# Design review: a nanobody against an archaeal DUF424 protein

The starting design is a 112-residue nanobody (VHH) that meets its target, an archaeal DUF424 family protein, with all three CDR loops and part of its framework. Every structure and binding effect here is computed, not measured.

Target sequence: MSSMRCEKTGETRMNFIVCAKQGPHANILVVTDADLIGKVIEEGKLQLDLTKKFYQGEEKTKDKVKVMLSTCSHLHLTGKGAVAIGVEMELVNSDKILYVNGVPHAQVIVEN

Starting design: EVQLVESGGGLVQAGGSLRLSCVASGITISGDLMAWYRQPPGNERDWVATIPILLPEYADSVKGRFTVSRDNAKNTLYLQMNSLEPEDTATYYCWDFEYKIWGQGTLVTVSS

Here is the predicted structure of the unmutated complex.
């Protein structure tokens, strides 16, 4: 492979960790940037503890996440990539995004 | 044995307030995604509020009147209900998304 065709930006294909939490009427889809899993992110009294079982799930690509988001009534999105998908799909109101030490988080009820 | 036990229901006049409790035993609910649901007489269970890691979300019909909180030291989830209306009459249940369990319910009756 020639050096001219090698991507040197350091940007790898971002994937997400996805888990559906079963609710009585509808599922909550938990979508987290894969590179955040296992971290504890804190700012003041706010904490995102991504070591918890709540965030465990299966790795999915962006395209798969978009399909899954179109069928859920509740969203729990953590990370720049995950929240950006929600914004792109017009599921997230930008004034509802909370930042914890620069990491965006959104929790959204989606009408189907 | 694993269980959730709701309490604090009763008869109250419209405009009044009640605080419901959901006490967990056999599990620790700290950091779990939890929710309150209610079942009006003769109807299905409806979502009321989600108690998330960072910000709670509420059904439109209760927004501004109901507040969720938790006390991790007492392993207890709360629902503060203000400005109650006859339409709030229902059996109220808590739900834990991690363990997929219900409480037994506590009846709230709001008279006009």

Numbering is sequential along each chain, with no antibody scheme. The nanobody's CDR2 lies against target strand residues including Leu46, Leu48, Leu98 and Gln107. Its CDR3 reaches target Lys21 and Ile28, while framework residue Tyr37 rests on the target loop at Pro24 and His25.

Each variant mutates the incumbent, the best design so far. Mutations come in pairs, so their separate effects are inferences.

## Proline 52 to phenylalanine, leucine 54 to valine

In CDR2, Pro52 rests on target Gln107, and Leu54 contacts target Leu46, Leu48, Leu98, Val100 and His105. With both mutations, the binder likely ranks far above the starting design, and the variant becomes the incumbent.

The pose shifts. Phe52 meets target Leu48, His76 and His105, Val54 keeps only target Leu46, and binder Asp32 gains a salt bridge to target Lys52. The ring probably fills space that proline cannot, with the smaller valine perhaps making room.

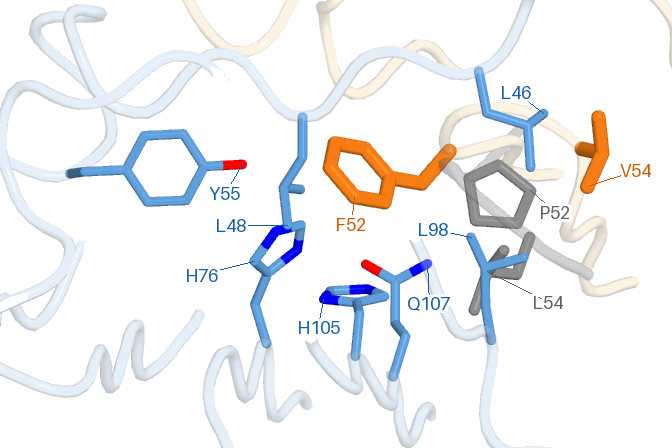
Proline 52 to phenylalanine and leucine 54 to valine near target Leu46, Leu48, His76 and His105, with the old binder laid onto the new pose, old side chains gray, new ones orange and target residues blue. Each close-up shows one of several predicted models, with close polar atoms joined by dashes; the discussion ignores those that don't recur across predictions.

## Threonine 28 to aspartate, leucine 55 to glutamate

Thr28 in CDR1 grazes target Lys52, and Leu55 in CDR2 lies against target Leu98. In this variant, the binder's predicted hold on the target is much weaker.

Neither acid finds a lasting partner. Placing a charge beside a target leucine is a plausible cost.

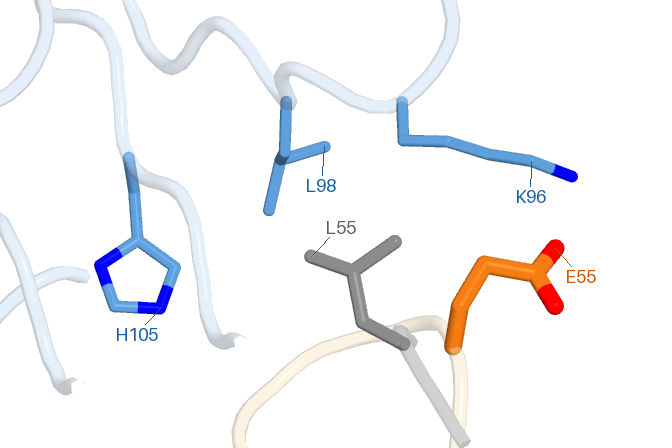
Leucine 55 to glutamate, with target Lys96, Leu98 and His105.

## Isoleucine 53 to phenylalanine, tyrosine 99 to arginine

Ile53 in CDR2 contacts target Leu46 and Leu98, while Tyr99 in CDR3 brushes target Lys52. Modelled engagement of the target wanes sharply.

Phe53 adds target Gln47 and Val100, but Arg99 makes no stable contact, and binder Phe97 loses target Pro24 and Phe54. The larger ring may unseat the binder, or arginine may be unwelcome near lysine.

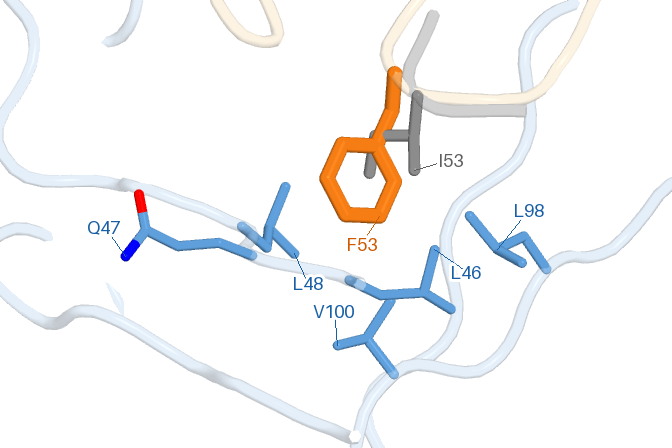
Isoleucine 53 to phenylalanine, with target Leu46, Gln47, Leu98 and Val100.

## Aspartate 32 to arginine, phenylalanine 52 to methionine

Asp32 in CDR1 pairs with target Lys52, and Phe52 sits against target Leu48, His76 and His105. Think of these mutations as a large downgrade to predicted binding.

No reliable pose emerges. Charge reversal opposite a lysine and loss of the ring are both plausible causes.

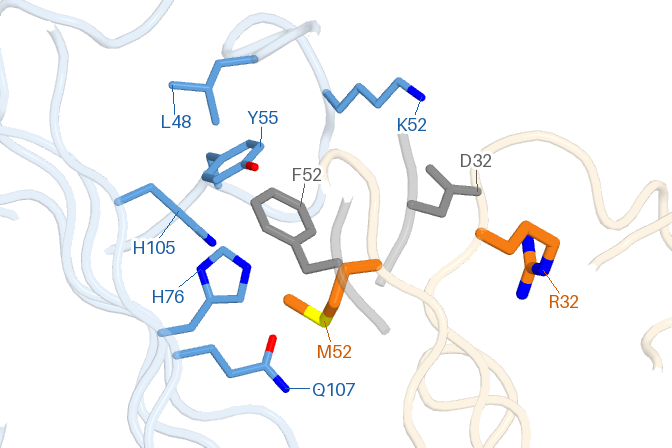
Aspartate 32 to arginine and phenylalanine 52 to methionine, with target Leu48, Lys52, His76 and His105.

## Phenylalanine 97 to isoleucine, glutamate 98 to proline

In CDR3, Phe97 touches target Pro24, Ile28 and Phe54. Glu98 lies along target Lys52 and Lys53 and hydrogen-bonds to the backbone of target Lys53 and Phe54. The variant likely ranks far below the incumbent as a binder.

Ile97 retains only target Ile28, and Pro98 touches only target Phe54. Isoleucine appears to lack the ring's reach, and proline has no side-chain group for those hydrogen bonds.

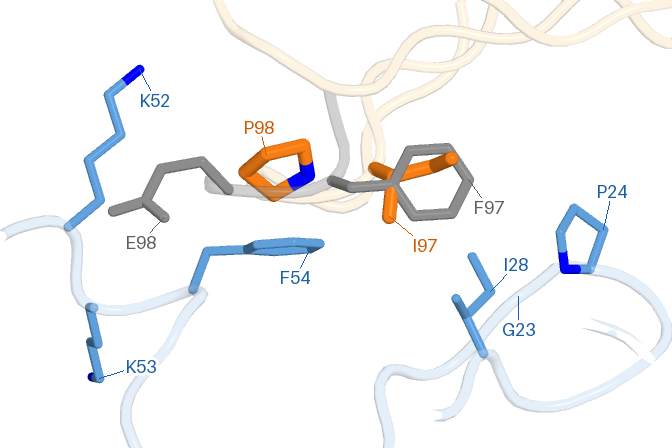
Phenylalanine 97 to isoleucine and glutamate 98 to proline, with target Pro24, Ile28, Lys53 and Phe54.

## Aspartate 32 to glycine, leucine 33 to aspartate

Asp32 bridges to target Lys52, and its CDR1 neighbor Leu33 leans on target Phe54. The binder's computed hold is far weaker.

The variant cannot be placed with confidence. Presumably it suffers from losing the salt bridge, from putting a charge where an aromatic ring was covered, or both.

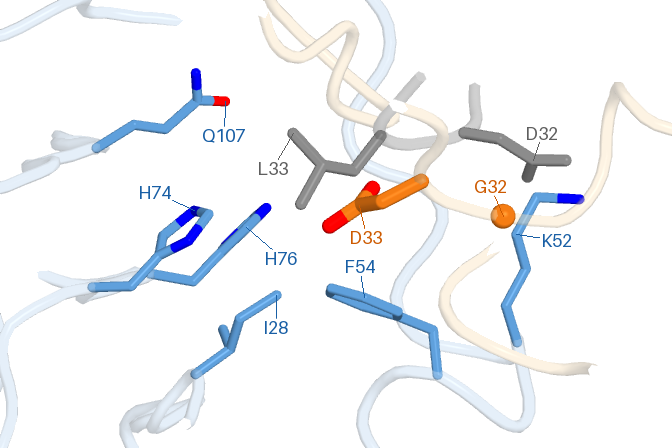
Aspartate 32 to glycine and leucine 33 to aspartate, with target Lys52, Phe54 and His76.

## Glutamate 57 to glutamine, lysine 100 to glutamate

Glu57 in CDR2 touches target Ile109, while Lys100 in CDR3 has no regular partner. Predicted engagement intensifies, and this variant becomes the incumbent.

Gln57 keeps target Ile109, contacts target Gln107 and hydrogen-bonds to its backbone. Glu100 forms a salt bridge with target Lys21, and binder Phe97 gains target His74. Either mutation could help, since an amide can donate a hydrogen bond that a carboxylate cannot, and an acid complements lysine.

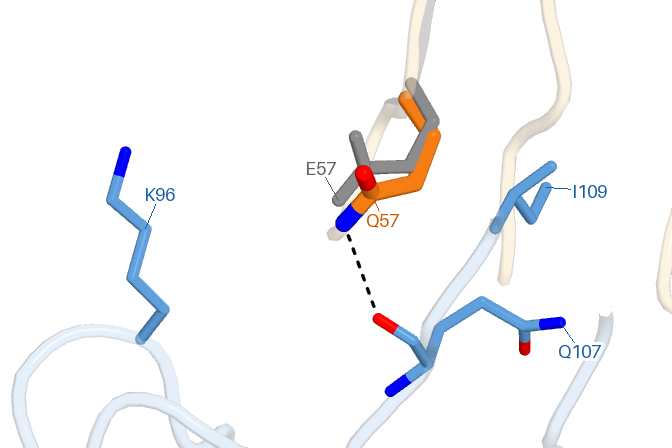
Glutamate 57 to glutamine, with target Lys96, Gln107 and Ile109.

## Threonine 28 to aspartate, leucine 55 to glutamate, on the new incumbent

Thr28 still grazes target Lys52, and Leu55 now only skims target Lys96, Leu98, His105 and Gln107. Expect a downgrade to binding, though a milder one than before.

Again neither acid settles on the target, and binder Ile53 loses target Leu46. Leu55 may now have less packing to give up.

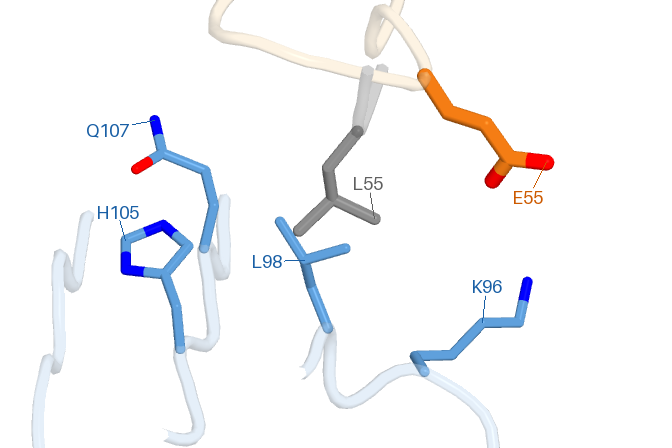
Leucine 55 to glutamate, with target Lys96, Leu98, His105 and Gln107.

## Isoleucine 53 to proline, glutamine 57 to serine

Ile53 nestles among target Leu46, Leu48 and Leu98. Gln57 touches target Ile109 and bonds to the target backbone at Gln107. With these mutations, the binder likely ranks far below the incumbent.

The pose moves, taking Pro53 to target Phe54 and breaking binder Asp32's salt bridge, although Ser57 hydrogen-bonds to target Gln107. Losing the grip on the leucine patch probably lets the binder slide.

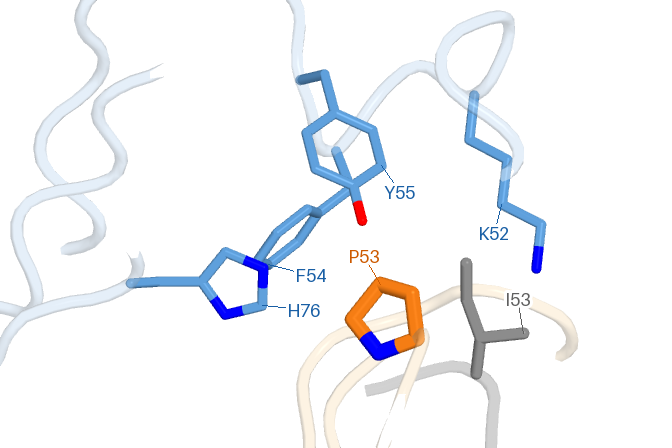
Isoleucine 53 to proline near target Lys52, Phe54, Tyr55 and His76, with the old binder laid onto the new pose.

## Threonine 50 to serine, phenylalanine 97 to tyrosine

Thr50 in CDR2 rests on target Ile109, and Phe97 spans target Pro24, Ile28, Phe54 and His74. The binder's modelled hold is weaker.

Ser50 loses its contact, Tyr97 keeps only target Ile28 and Phe54, and binder Gln57's backbone bond disappears. Threonine's methyl may matter, and the added hydroxyl may fit poorly in this largely nonpolar site.

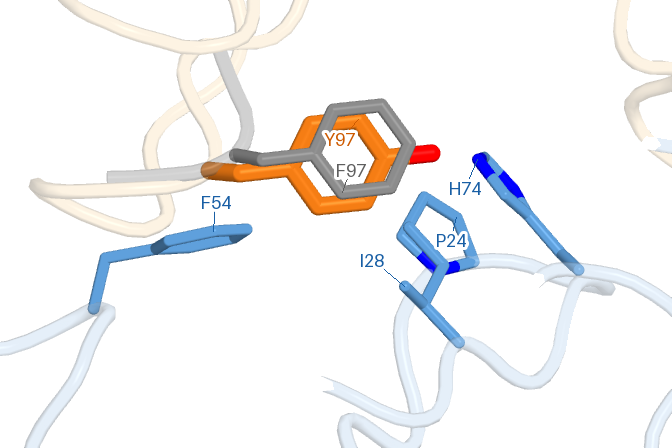
Phenylalanine 97 to tyrosine, with target Pro24, Ile28, Phe54 and His74.

## Threonine 50 to serine, glutamate 98 to tryptophan

Thr50 contacts target Ile109, and Glu98 bonds to the backbone of target Lys53 and Phe54. Computed engagement falls steeply.

Ser50 hardly reaches target Ile109. Trp98 lies on target Lys52 and Phe54 without the hydrogen bonds, and binder Asp32's salt bridge is lost. The drop exceeds that of the previous serine variant, suggesting that bulk is a poor substitute for glutamate's polar contacts.

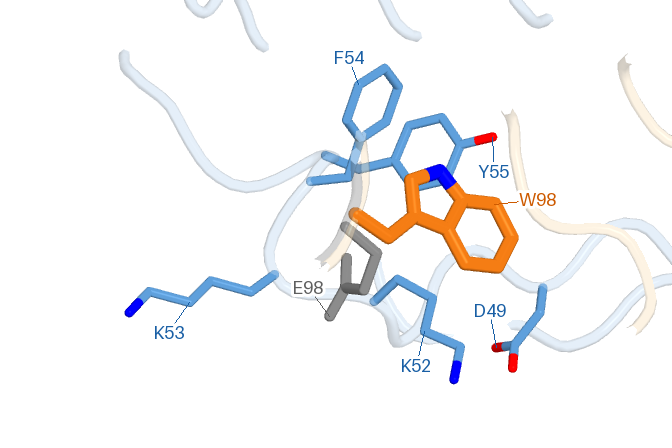
Glutamate 98 to tryptophan, with target Lys52, Lys53 and Phe54.

## Phenylalanine 52 to isoleucine, valine 54 to isoleucine

Phe52 meets target Leu48, His76 and His105, and Val54 meets target Leu46. This pair is a major downgrade to predicted binding.

Ile52 trades target Leu48 for Gln107, and Ile54 adds target Leu98, but binder Thr50 loses its contact and Gln57 its backbone bond. Shape seems to matter here beyond hydrophobicity.

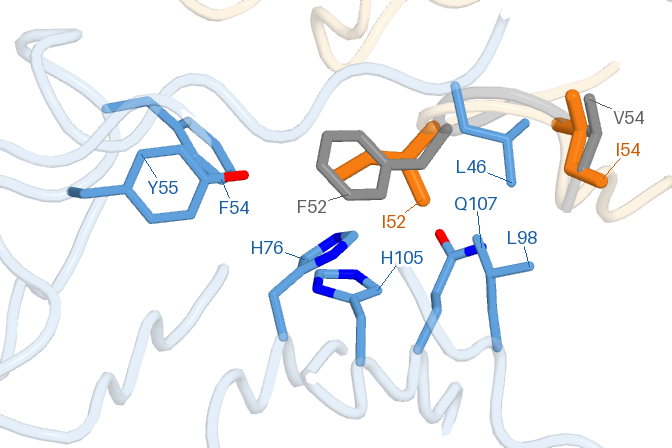
Phenylalanine 52 and valine 54 to isoleucine, with target Leu46, His76, Leu98, His105 and Gln107.

## Leucine 33 to methionine, tryptophan 95 to leucine

Leu33 touches target Phe54 and His76, and Trp95 in CDR3 covers target Pro24. The resulting binder likely ranks far below the incumbent.

Met33 keeps only target Phe54, Leu95 has no persistent contact, and binder Phe97 loses target Pro24 and His74. Tryptophan may both cover the proline and support the neighboring ring.

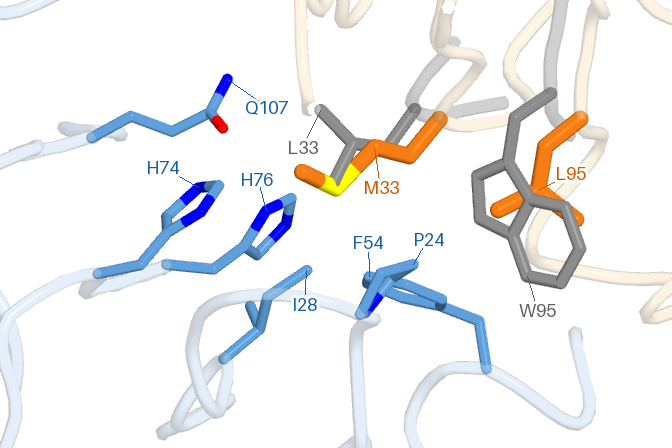
Leucine 33 to methionine and tryptophan 95 to leucine, with target Pro24, Phe54, His74 and His76.

## Phenylalanine 97 to threonine, glutamate 98 to glutamine

Phe97 contacts target Pro24, Ile28, Phe54 and His74, beside Glu98 and its bonds to the target backbone. The predicted hold is much weaker.

Thr97 reaches only target Phe54. Gln98 touches target Lys52 and Phe54 but lacks the hydrogen bonds. Threonine is probably too small, and glutamine's failure to keep those bonds hints that they depend on the carboxylate.

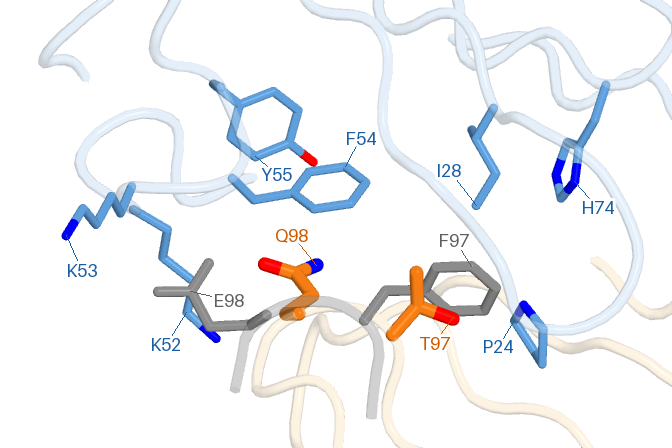
Phenylalanine 97 to threonine and glutamate 98 to glutamine, with target Pro24, Ile28, Lys53, Phe54 and His74.

## Aspartate 32 to glutamate, phenylalanine 52 to glutamate

Asp32 pairs with target Lys52, while Phe52 covers target Leu48, His76 and His105. Modelled engagement wanes greatly.

Glu32 keeps the charge yet scarcely meets the lysine. Glu52 hydrogen-bonds to target Tyr55, His76 and His105 but leaves target Leu48. Those bonds may not repay the cost of burying an acid and removing the ring.

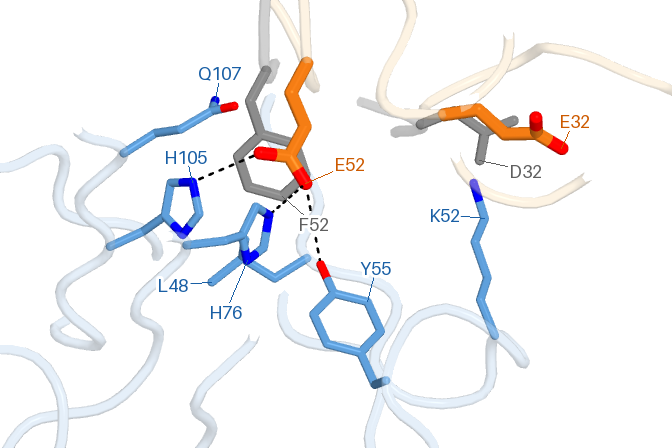
Aspartate 32 and phenylalanine 52 to glutamate, with target Leu48, Lys52, Tyr55, His76 and His105.

## Leucine 33 to histidine, threonine 50 to asparagine

Leu33 sits against target Phe54 and His76, and Thr50 against target Ile109. Think of the pair as a severe downgrade to computed binding.

His33 keeps leucine's partners and hydrogen-bonds to target His76 and Gln107, while Asn50 makes only glancing contacts. Binder Trp95 and Phe97 both lose target Pro24, so the polar replacements may disturb packing nearby.

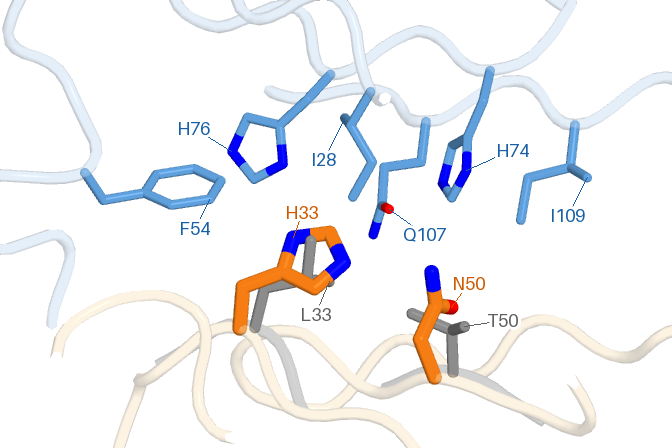
Leucine 33 to histidine and threonine 50 to asparagine, with target Phe54, His76, Gln107 and Ile109.

## Glutamine 57 to leucine, alanine 59 to asparagine

Gln57 bonds to the backbone of target Gln107 and touches target Ile109, while Ala59 in CDR2 brushes target Glu111. The variant likely ranks below the incumbent as a binder.

Leu57 lies along target Gln107, Val108 and Ile109, Asn59 finds no partner, and binder Thr50 loses target Ile109. The added packing apparently does not replace glutamine's hydrogen bond.

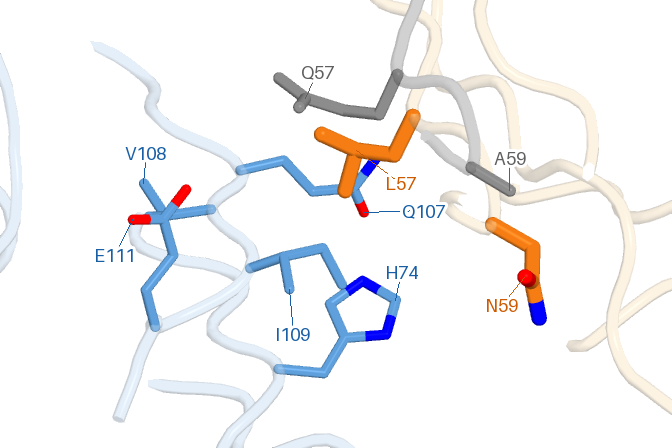
Glutamine 57 to leucine and alanine 59 to asparagine, with target Gln107, Val108, Ile109 and Glu111.

## The final design

The best design carries proline 52 to phenylalanine, leucine 54 to valine, glutamate 57 to glutamine and lysine 100 to glutamate. It is predicted to bind far better than the start, with a confidently modelled interface.

Final design: EVQLVESGGGLVQAGGSLRLSCVASGITISGDLMAWYRQPPGNERDWVATIFIVLPQYADSVKGRFTVSRDNAKNTLYLQMNSLEPEDTATYYCWDFEYEIWGQGTLVTVSS

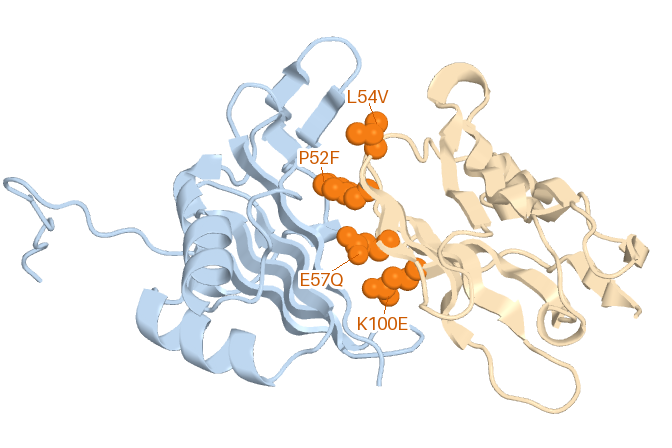
The whole final complex, with the target pale blue, the binder pale orange and side chains that differ from the start as orange spheres.

## What the target wants from a binder

The predictions favor closely fitted nonpolar side chains, though no position was tested alone. In CDR2, that means an aromatic ring at 52 against target Leu48, His76 and His105, with isoleucine at 53 and valine at 54 on the target's leucine patch. Binder Leu33 and Phe97 cover target Phe54, Thr50 meets target Ile109, and Trp95 joins framework residues Tyr37 and Trp102 around target Pro24.

Polar residues are favored where they have a specific partner: binder Asp32 for target Lys52, Glu100 for target Lys21, Glu98 for the backbone at target Lys53 and Phe54, and Gln57 for the backbone at target Gln107.

The predictions argue against replacing the binder's rings at 52, 95 and 97, putting polar groups at 33 or 52, and adding unpartnered acids at 28 and 55. Extra bulk or new hydrogen bonds bring no predicted gain in these variants when established contacts are lost along the way.